The target is a bacterial baseplate protein, possibly a single domain of it.

Target sequence: MPEDEKPPVDEEPPEQLEDEQSEDEEPPENKEIATAVGEQSVKESILIILGTAKGERVMRPNFGCGLNELVFAPNDTTTAAMATEYVTTALQTWEPRIKLEEVNANPDSRESNLLNIDINYSIIATNTKRNLVYPFYLV

Starting nanobody (both chains numbered sequentially): QVQLVESGGGLVQAGGSLRLSCAASGSDYVFLLMGWYRQAPGKQRELVAAITNGGRTKYADSVKGRFTLSRDNAKNTVYLQMNSLKPEDTAVYYCNVYDYRQYWGQGTQVTVSS

All structures and binding outcomes here are computed rather than measured.

The first round combines L32I, L33I and R56Q, which, according to the prediction, make the binder no better or worse at holding the target. Binder residue 32 moves from the target's Asn68 to Gly51, and residue 33 keeps Val71 and Val139 but releases Phe72. Gln56 still lies against Phe72, without arginine's hydrogen bond to the Asn68 backbone. These changes may be individually minor or may offset one another.

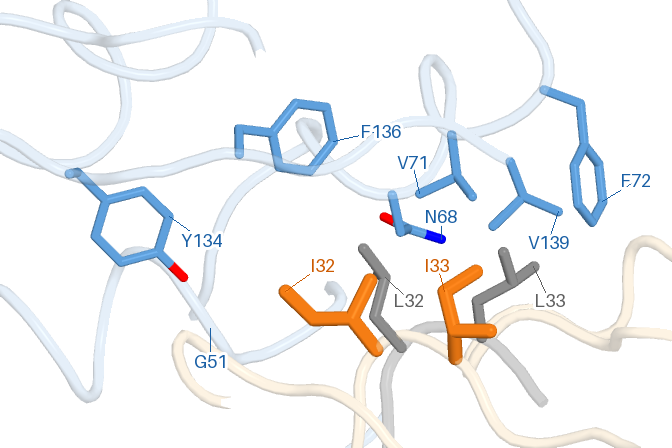
L33I and L32I near target Gly51, Asn68, Val71 and Phe72, with old side chains gray, new ones orange and target residues blue. Dashes in these pictures mark polar contacts in a single prediction; the discussion ignores those that don't recur across predictions.

Bearing N53K, the binder is predicted to bind with essentially unchanged strength. In CDR2, Asn53 hydrogen-bonds to the target's Glu56, whereas lysine forms a salt bridge with it and bonds to the Gly51 backbone. However, the pose shifts and binder Ala50 leaves Phe72, which may cancel any gain.

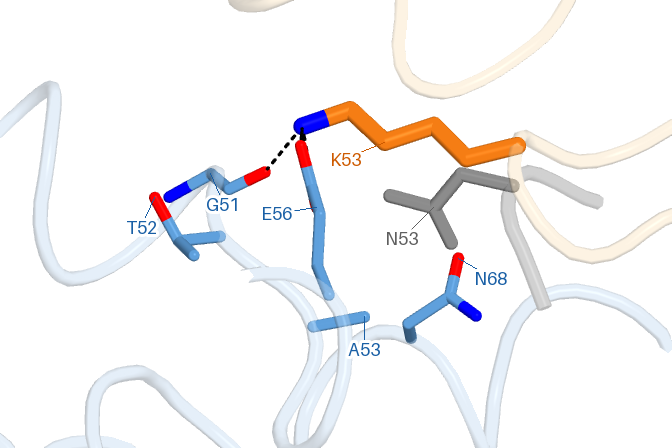
N53K near target Gly51 and Glu56.

When Y29R, T52S and K58E are introduced together, predicted binding declines sharply, and no reliable complex emerges. Originally, binder Tyr29 rests on the target's Ile48, Thr52 on Phe72, and Lys58 on Phe72 and Val139, with a hydrogen bond to the latter's backbone. Each mutation could disturb this packing, but their shares cannot be separated.

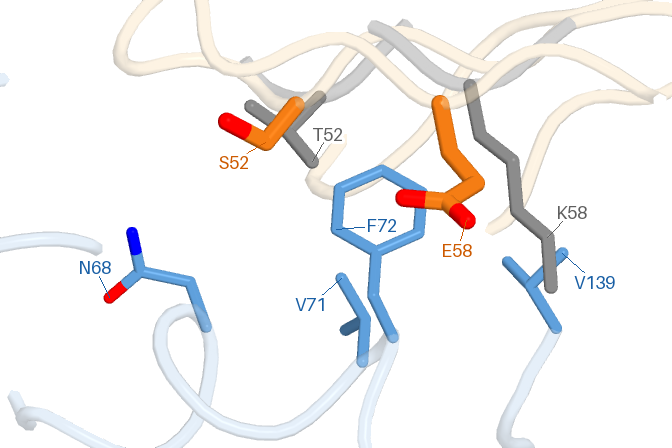
K58E and T52S near target Phe72 and Val139.

If the binder carries Y100E, it is expected to bind far less strongly. The ring of Tyr100, in CDR3, lies against the target's Leu47 and Tyr134. The variant has no dependable pose, but a carboxylate is plausibly a poor partner for these largely nonpolar side chains.

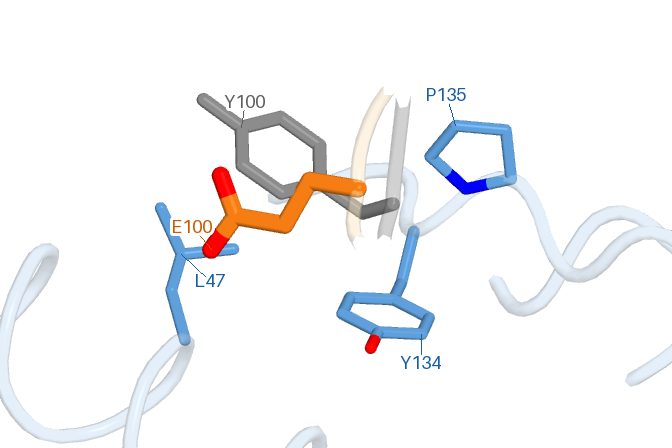
Y100E laid onto the earlier pose, near target Leu47 and Tyr134.

For V30N, A50W and R56N together, the predicted outlook is strongly negative, with no convincing binding arrangement. Binder Val30 only grazes the target's Glu56, while Ala50 and Arg56 both meet Phe72. Crowding by the bulky tryptophan is a possible cause, though this round does not isolate it.

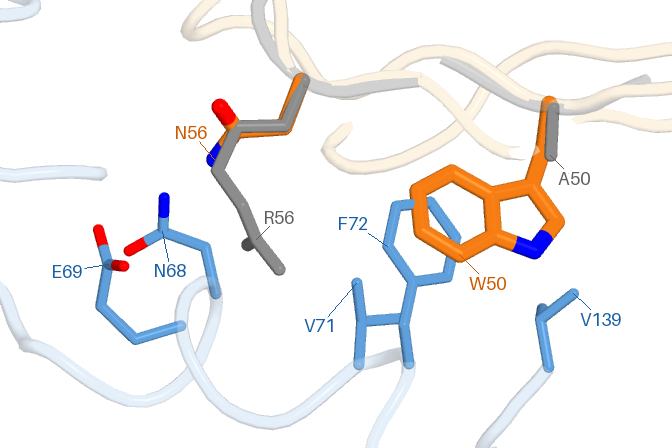
R56N and A50W laid onto the earlier pose, near target Asn68 and Phe72.

The combination of A50S, Y100S and Q102M leaves the binder much worse at holding the target, according to the prediction, and its placement is uncertain. The serines replace nonpolar surfaces facing the target's Phe72, Leu47 and Tyr134. These seem likelier losses than binder Gln102, which merely brushes Tyr137.

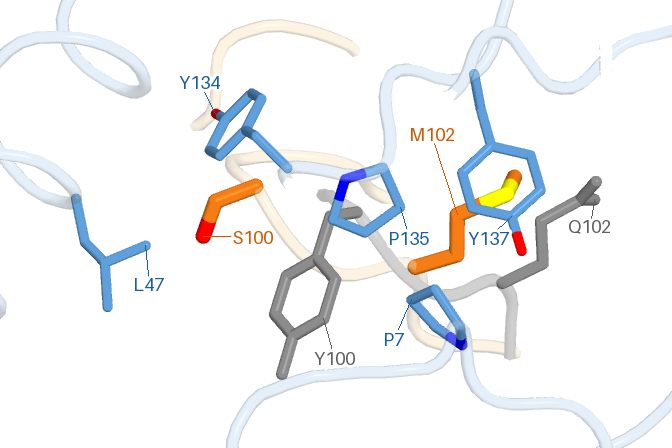
Y100S and Q102M near target Leu47, Tyr134 and Tyr137.

With R56S, the binder's modelled binding strength is about the same. Serine gives up the hydrogen bond to the target's Asn68 backbone and scarcely reaches Phe72. Taken with the first round, this suggests that the long, charged arginine is dispensable.

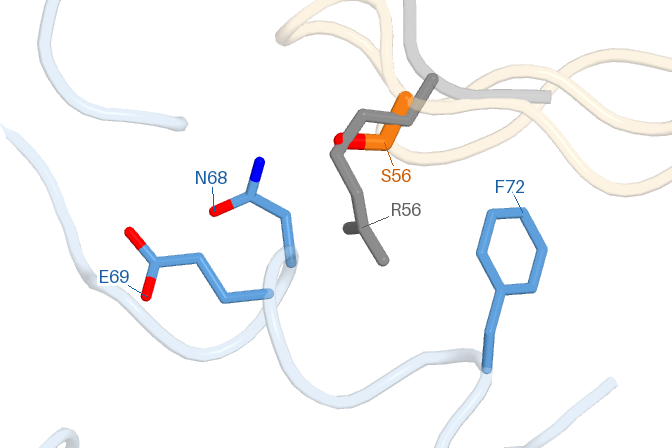
R56S near target Asn68 and Phe72.

When T52S enters the running best alone, predicted binding declines and the pose becomes unreliable. Binder Thr52 sits against the target's Phe72. Serine keeps the hydroxyl but lacks the methyl group, so that small piece of nonpolar surface appears to matter.

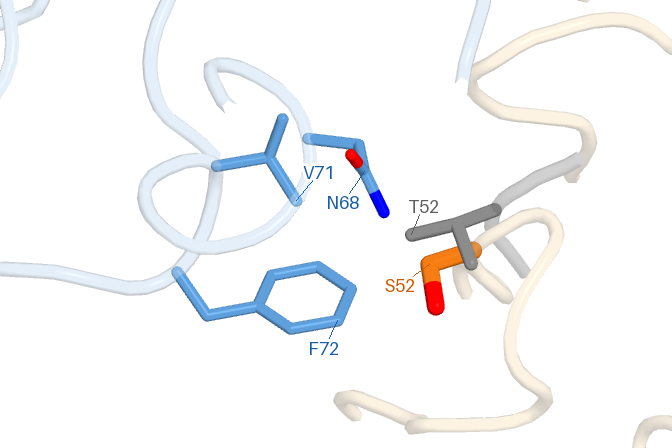
T52S near target Val71 and Phe72.

If V30L, T52S and Y100R are made together, the binder is expected to bind less strongly, again without a trustworthy pose. A charge replaces the ring facing the target's Leu47 and Tyr134, and binder residue 30 grows near Glu56. Since T52S is unfavorable by itself, little can be inferred about the other mutations.

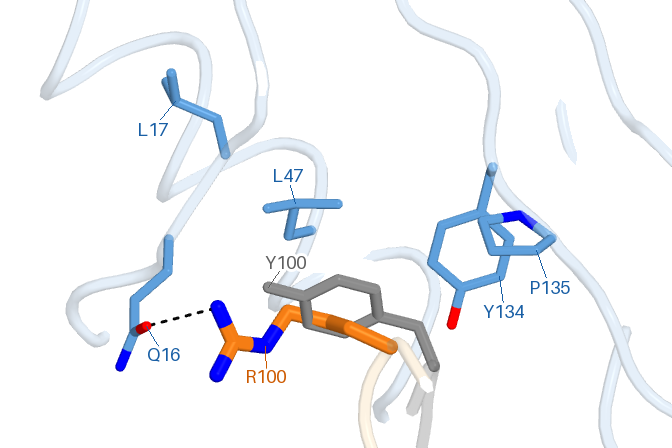
Y100R near target Leu47 and Tyr134.

The computed outlook for A50K is strongly negative, with no credible complex. Binder Ala50 presents only a methyl group to the target's Phe72. Lysine probably brings too much bulk and charge, and the earlier combinations containing tryptophan or serine are also consistent with a small, nonpolar site.

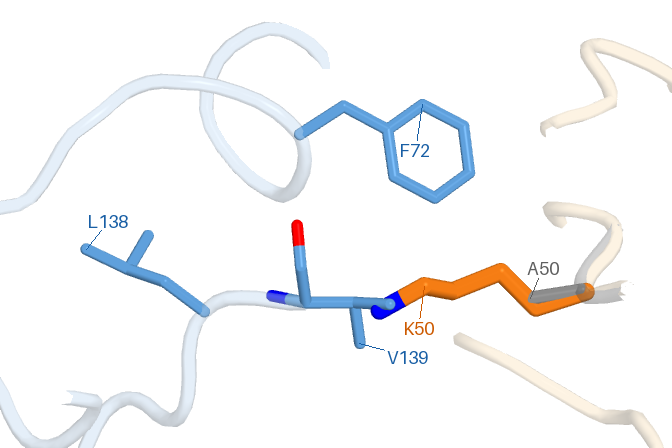
A50K laid onto the earlier pose, near target Phe72 and Val139.

According to the prediction, Y100D greatly weakens the binder's hold and leaves its position unresolved. Like glutamate, aspartate would offer the target's Leu47 and Tyr134 a charge in place of a ring, and shedding water there is presumably costly.

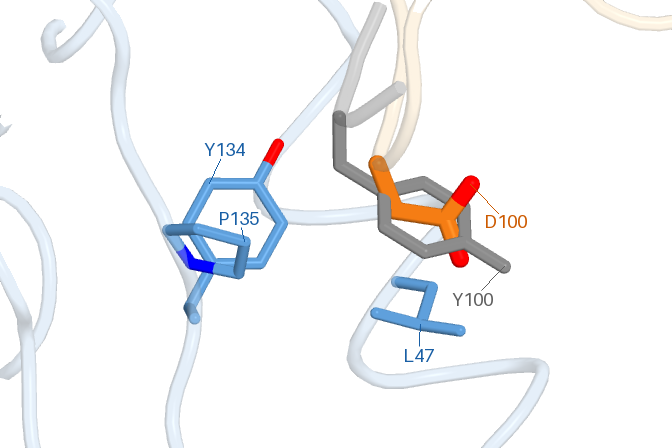
Y100D near target Leu47 and Tyr134.

Bearing Y100V, the binder is predicted to bind less strongly, though the drop is smaller than with either acid. No firm pose is obtained. Valine is nonpolar but short, which suggests that covering the target's Leu47 and Tyr134 also takes the reach and flat face of a ring.

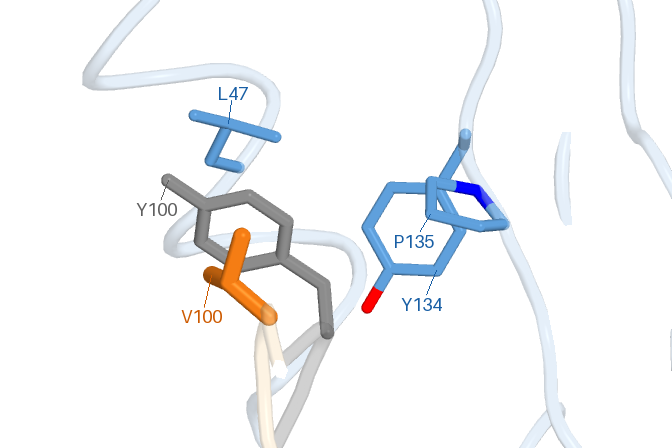
Y100V laid onto the earlier pose, near target Leu47 and Tyr134.

When Y98E is introduced, predicted binding improves, and the variant becomes the running best. In CDR3, Tyr98 lies against the target's Phe136 and Tyr137 and hydrogen-bonds to the backbone of Pro135 and Tyr137. Glutamate retains only the interactions with Tyr137, while binder Asn53 gains a hydrogen bond to Asn68. The local contacts do not explain the gain, although a smaller side chain might let the binder settle differently.

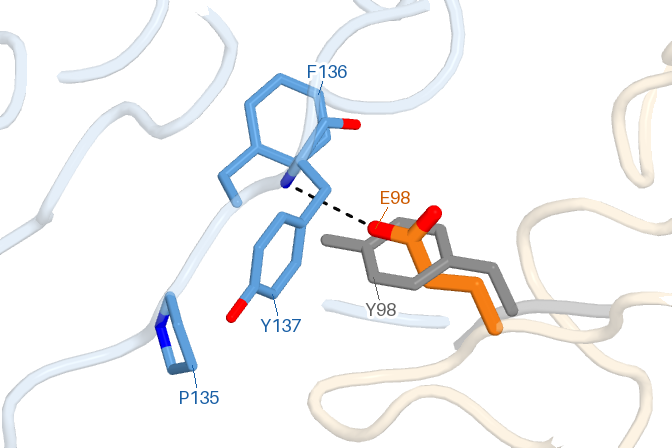
Y98E near target Pro135, Phe136 and Tyr137.

If V30P is added to this Y98E design, it is expected to bind far more strongly, and the mutation is carried forward. In CDR1, Val30 now rests on the target's Glu56, whereas proline fits against Ile48, Gly51 and Thr52 of the target. Binder Tyr29 extends to the target's Glu44 and Leu47, and binder Thr52 reaches Val71, although the Leu33 contact with Val139 and the Asn53 bond to Asn68 disappear. Proline restricts the backbone and may hold the loop in a shape that suits the target's helix.

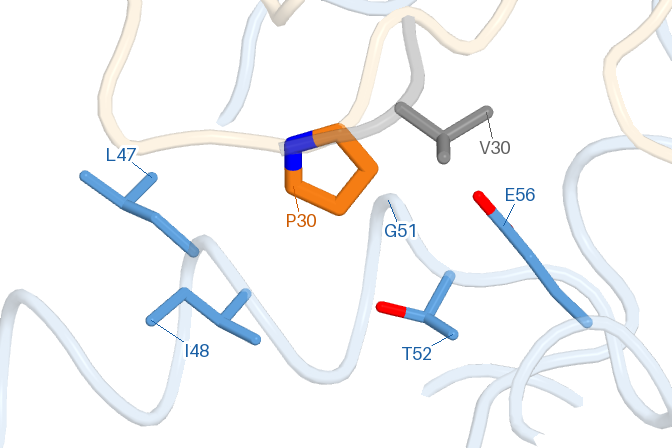
V30P near target Ile48, Gly51, Thr52 and Glu56.

For T52L, the predicted outlook against the new running best is strongly negative. Like threonine, leucine contacts the target's Val71 and Phe72, and binder Leu33 regains Val139. Yet binder Tyr29 loses the target's Glu44 and Leu47, and Pro30 loses Ile48. The larger side chain may lever CDR1 away from the helix. With serine also unfavorable, this site seems to demand a close match in size.

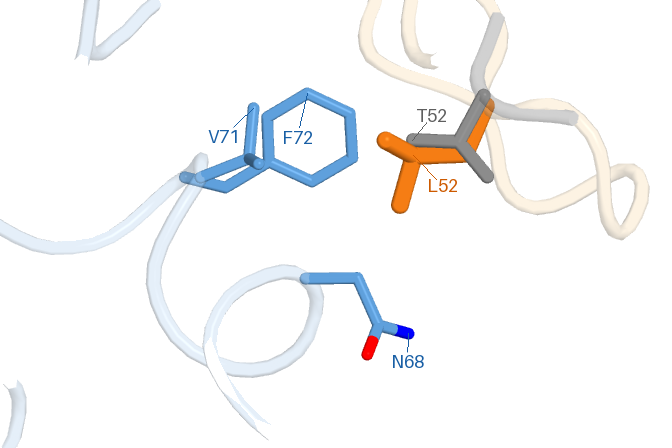
T52L, with the old binder laid onto the new pose, near target Val71 and Phe72.

D28G, according to the prediction, has little effect on the binder's hold and is not kept. Aspartate and glycine alike only skim the target's Ile48, so this CDR1 side chain probably contributes little.

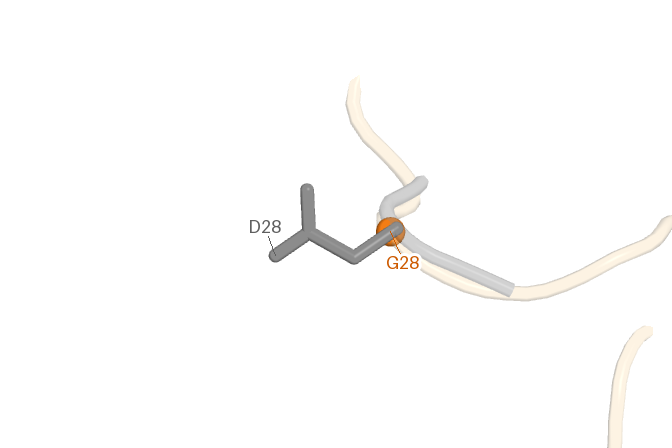
D28G, with no target residue close enough to be drawn.

Bearing L32I, D99N and Y100F, the binder is predicted to bind more strongly, and it becomes the running best. Binder Ile32 meets the target's Gly51, Asn68 and Phe136, just as leucine does in the preceding best design, and Asn99 lightly touches Pro135 and Tyr137 as well as Tyr134. Phe100 keeps a ring on the target's Leu47 and Tyr134 but leaves Pro135. Elsewhere, binder Leu33 recovers Val139 and Glu98 stops packing against Tyr137. No single mutation can be credited, but the tyrosine hydroxyl appears unnecessary.

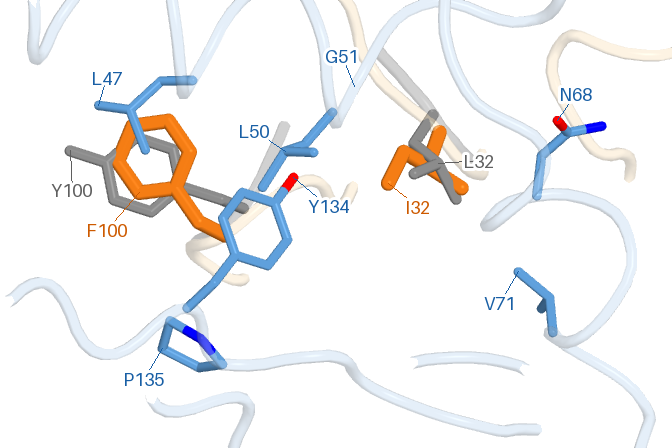
L32I and Y100F near target Leu47, Gly51, Asn68 and Tyr134.

The best design overall carries V30P, L32I, Y98E, D99N and Y100F. It is predicted to bind far better than the starting nanobody, with a confidently modelled interface.

Final sequence: QVQLVESGGGLVQAGGSLRLSCAASGSDYPFILMGWYRQAPGKQRELVAAITNGGRTKYADSVKGRFTLSRDNAKNTVYLQMNSLKPEDTAVYYCNVENFRQYWGQGTQVTVSS

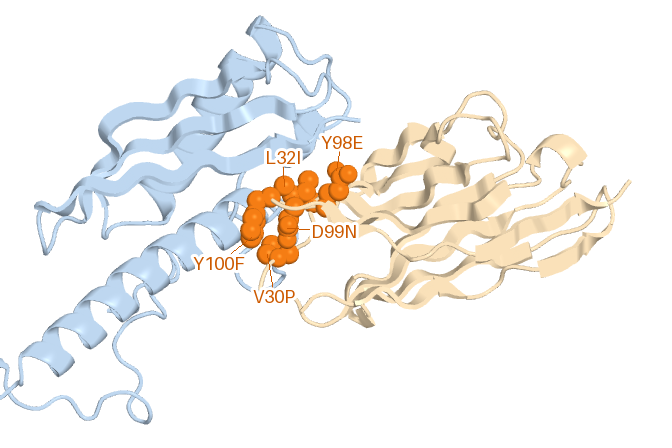
The final complex, with the target pale blue, the binder pale orange and mutated side chains as orange spheres.

The predictions favor closely fitted, mostly nonpolar side chains against this target. Its helical stretch from Glu44 to Gly51 is covered by CDR1, where the preferred design has proline at binder position 30, flanked by aromatic Tyr29 and aliphatic Ile32. The target's Leu47 and Tyr134 call for an aromatic ring at binder position 100. Around the target's Val71, Phe72 and Val139, the favored arrangement is an aliphatic residue at binder position 33, alanine at 50 and threonine at 52, with Lys58 bonding to the Val139 backbone.

Polar positions appear more forgiving. Binder residue 53 can meet the target's Glu56 as asparagine or lysine, residues 28 and 56 can be shortened, and glutamate is preferred to tyrosine at 98. The predictions argue against a charged or small residue at binder position 100, a long or charged one at 50, and either trimming or enlarging the threonine at 52.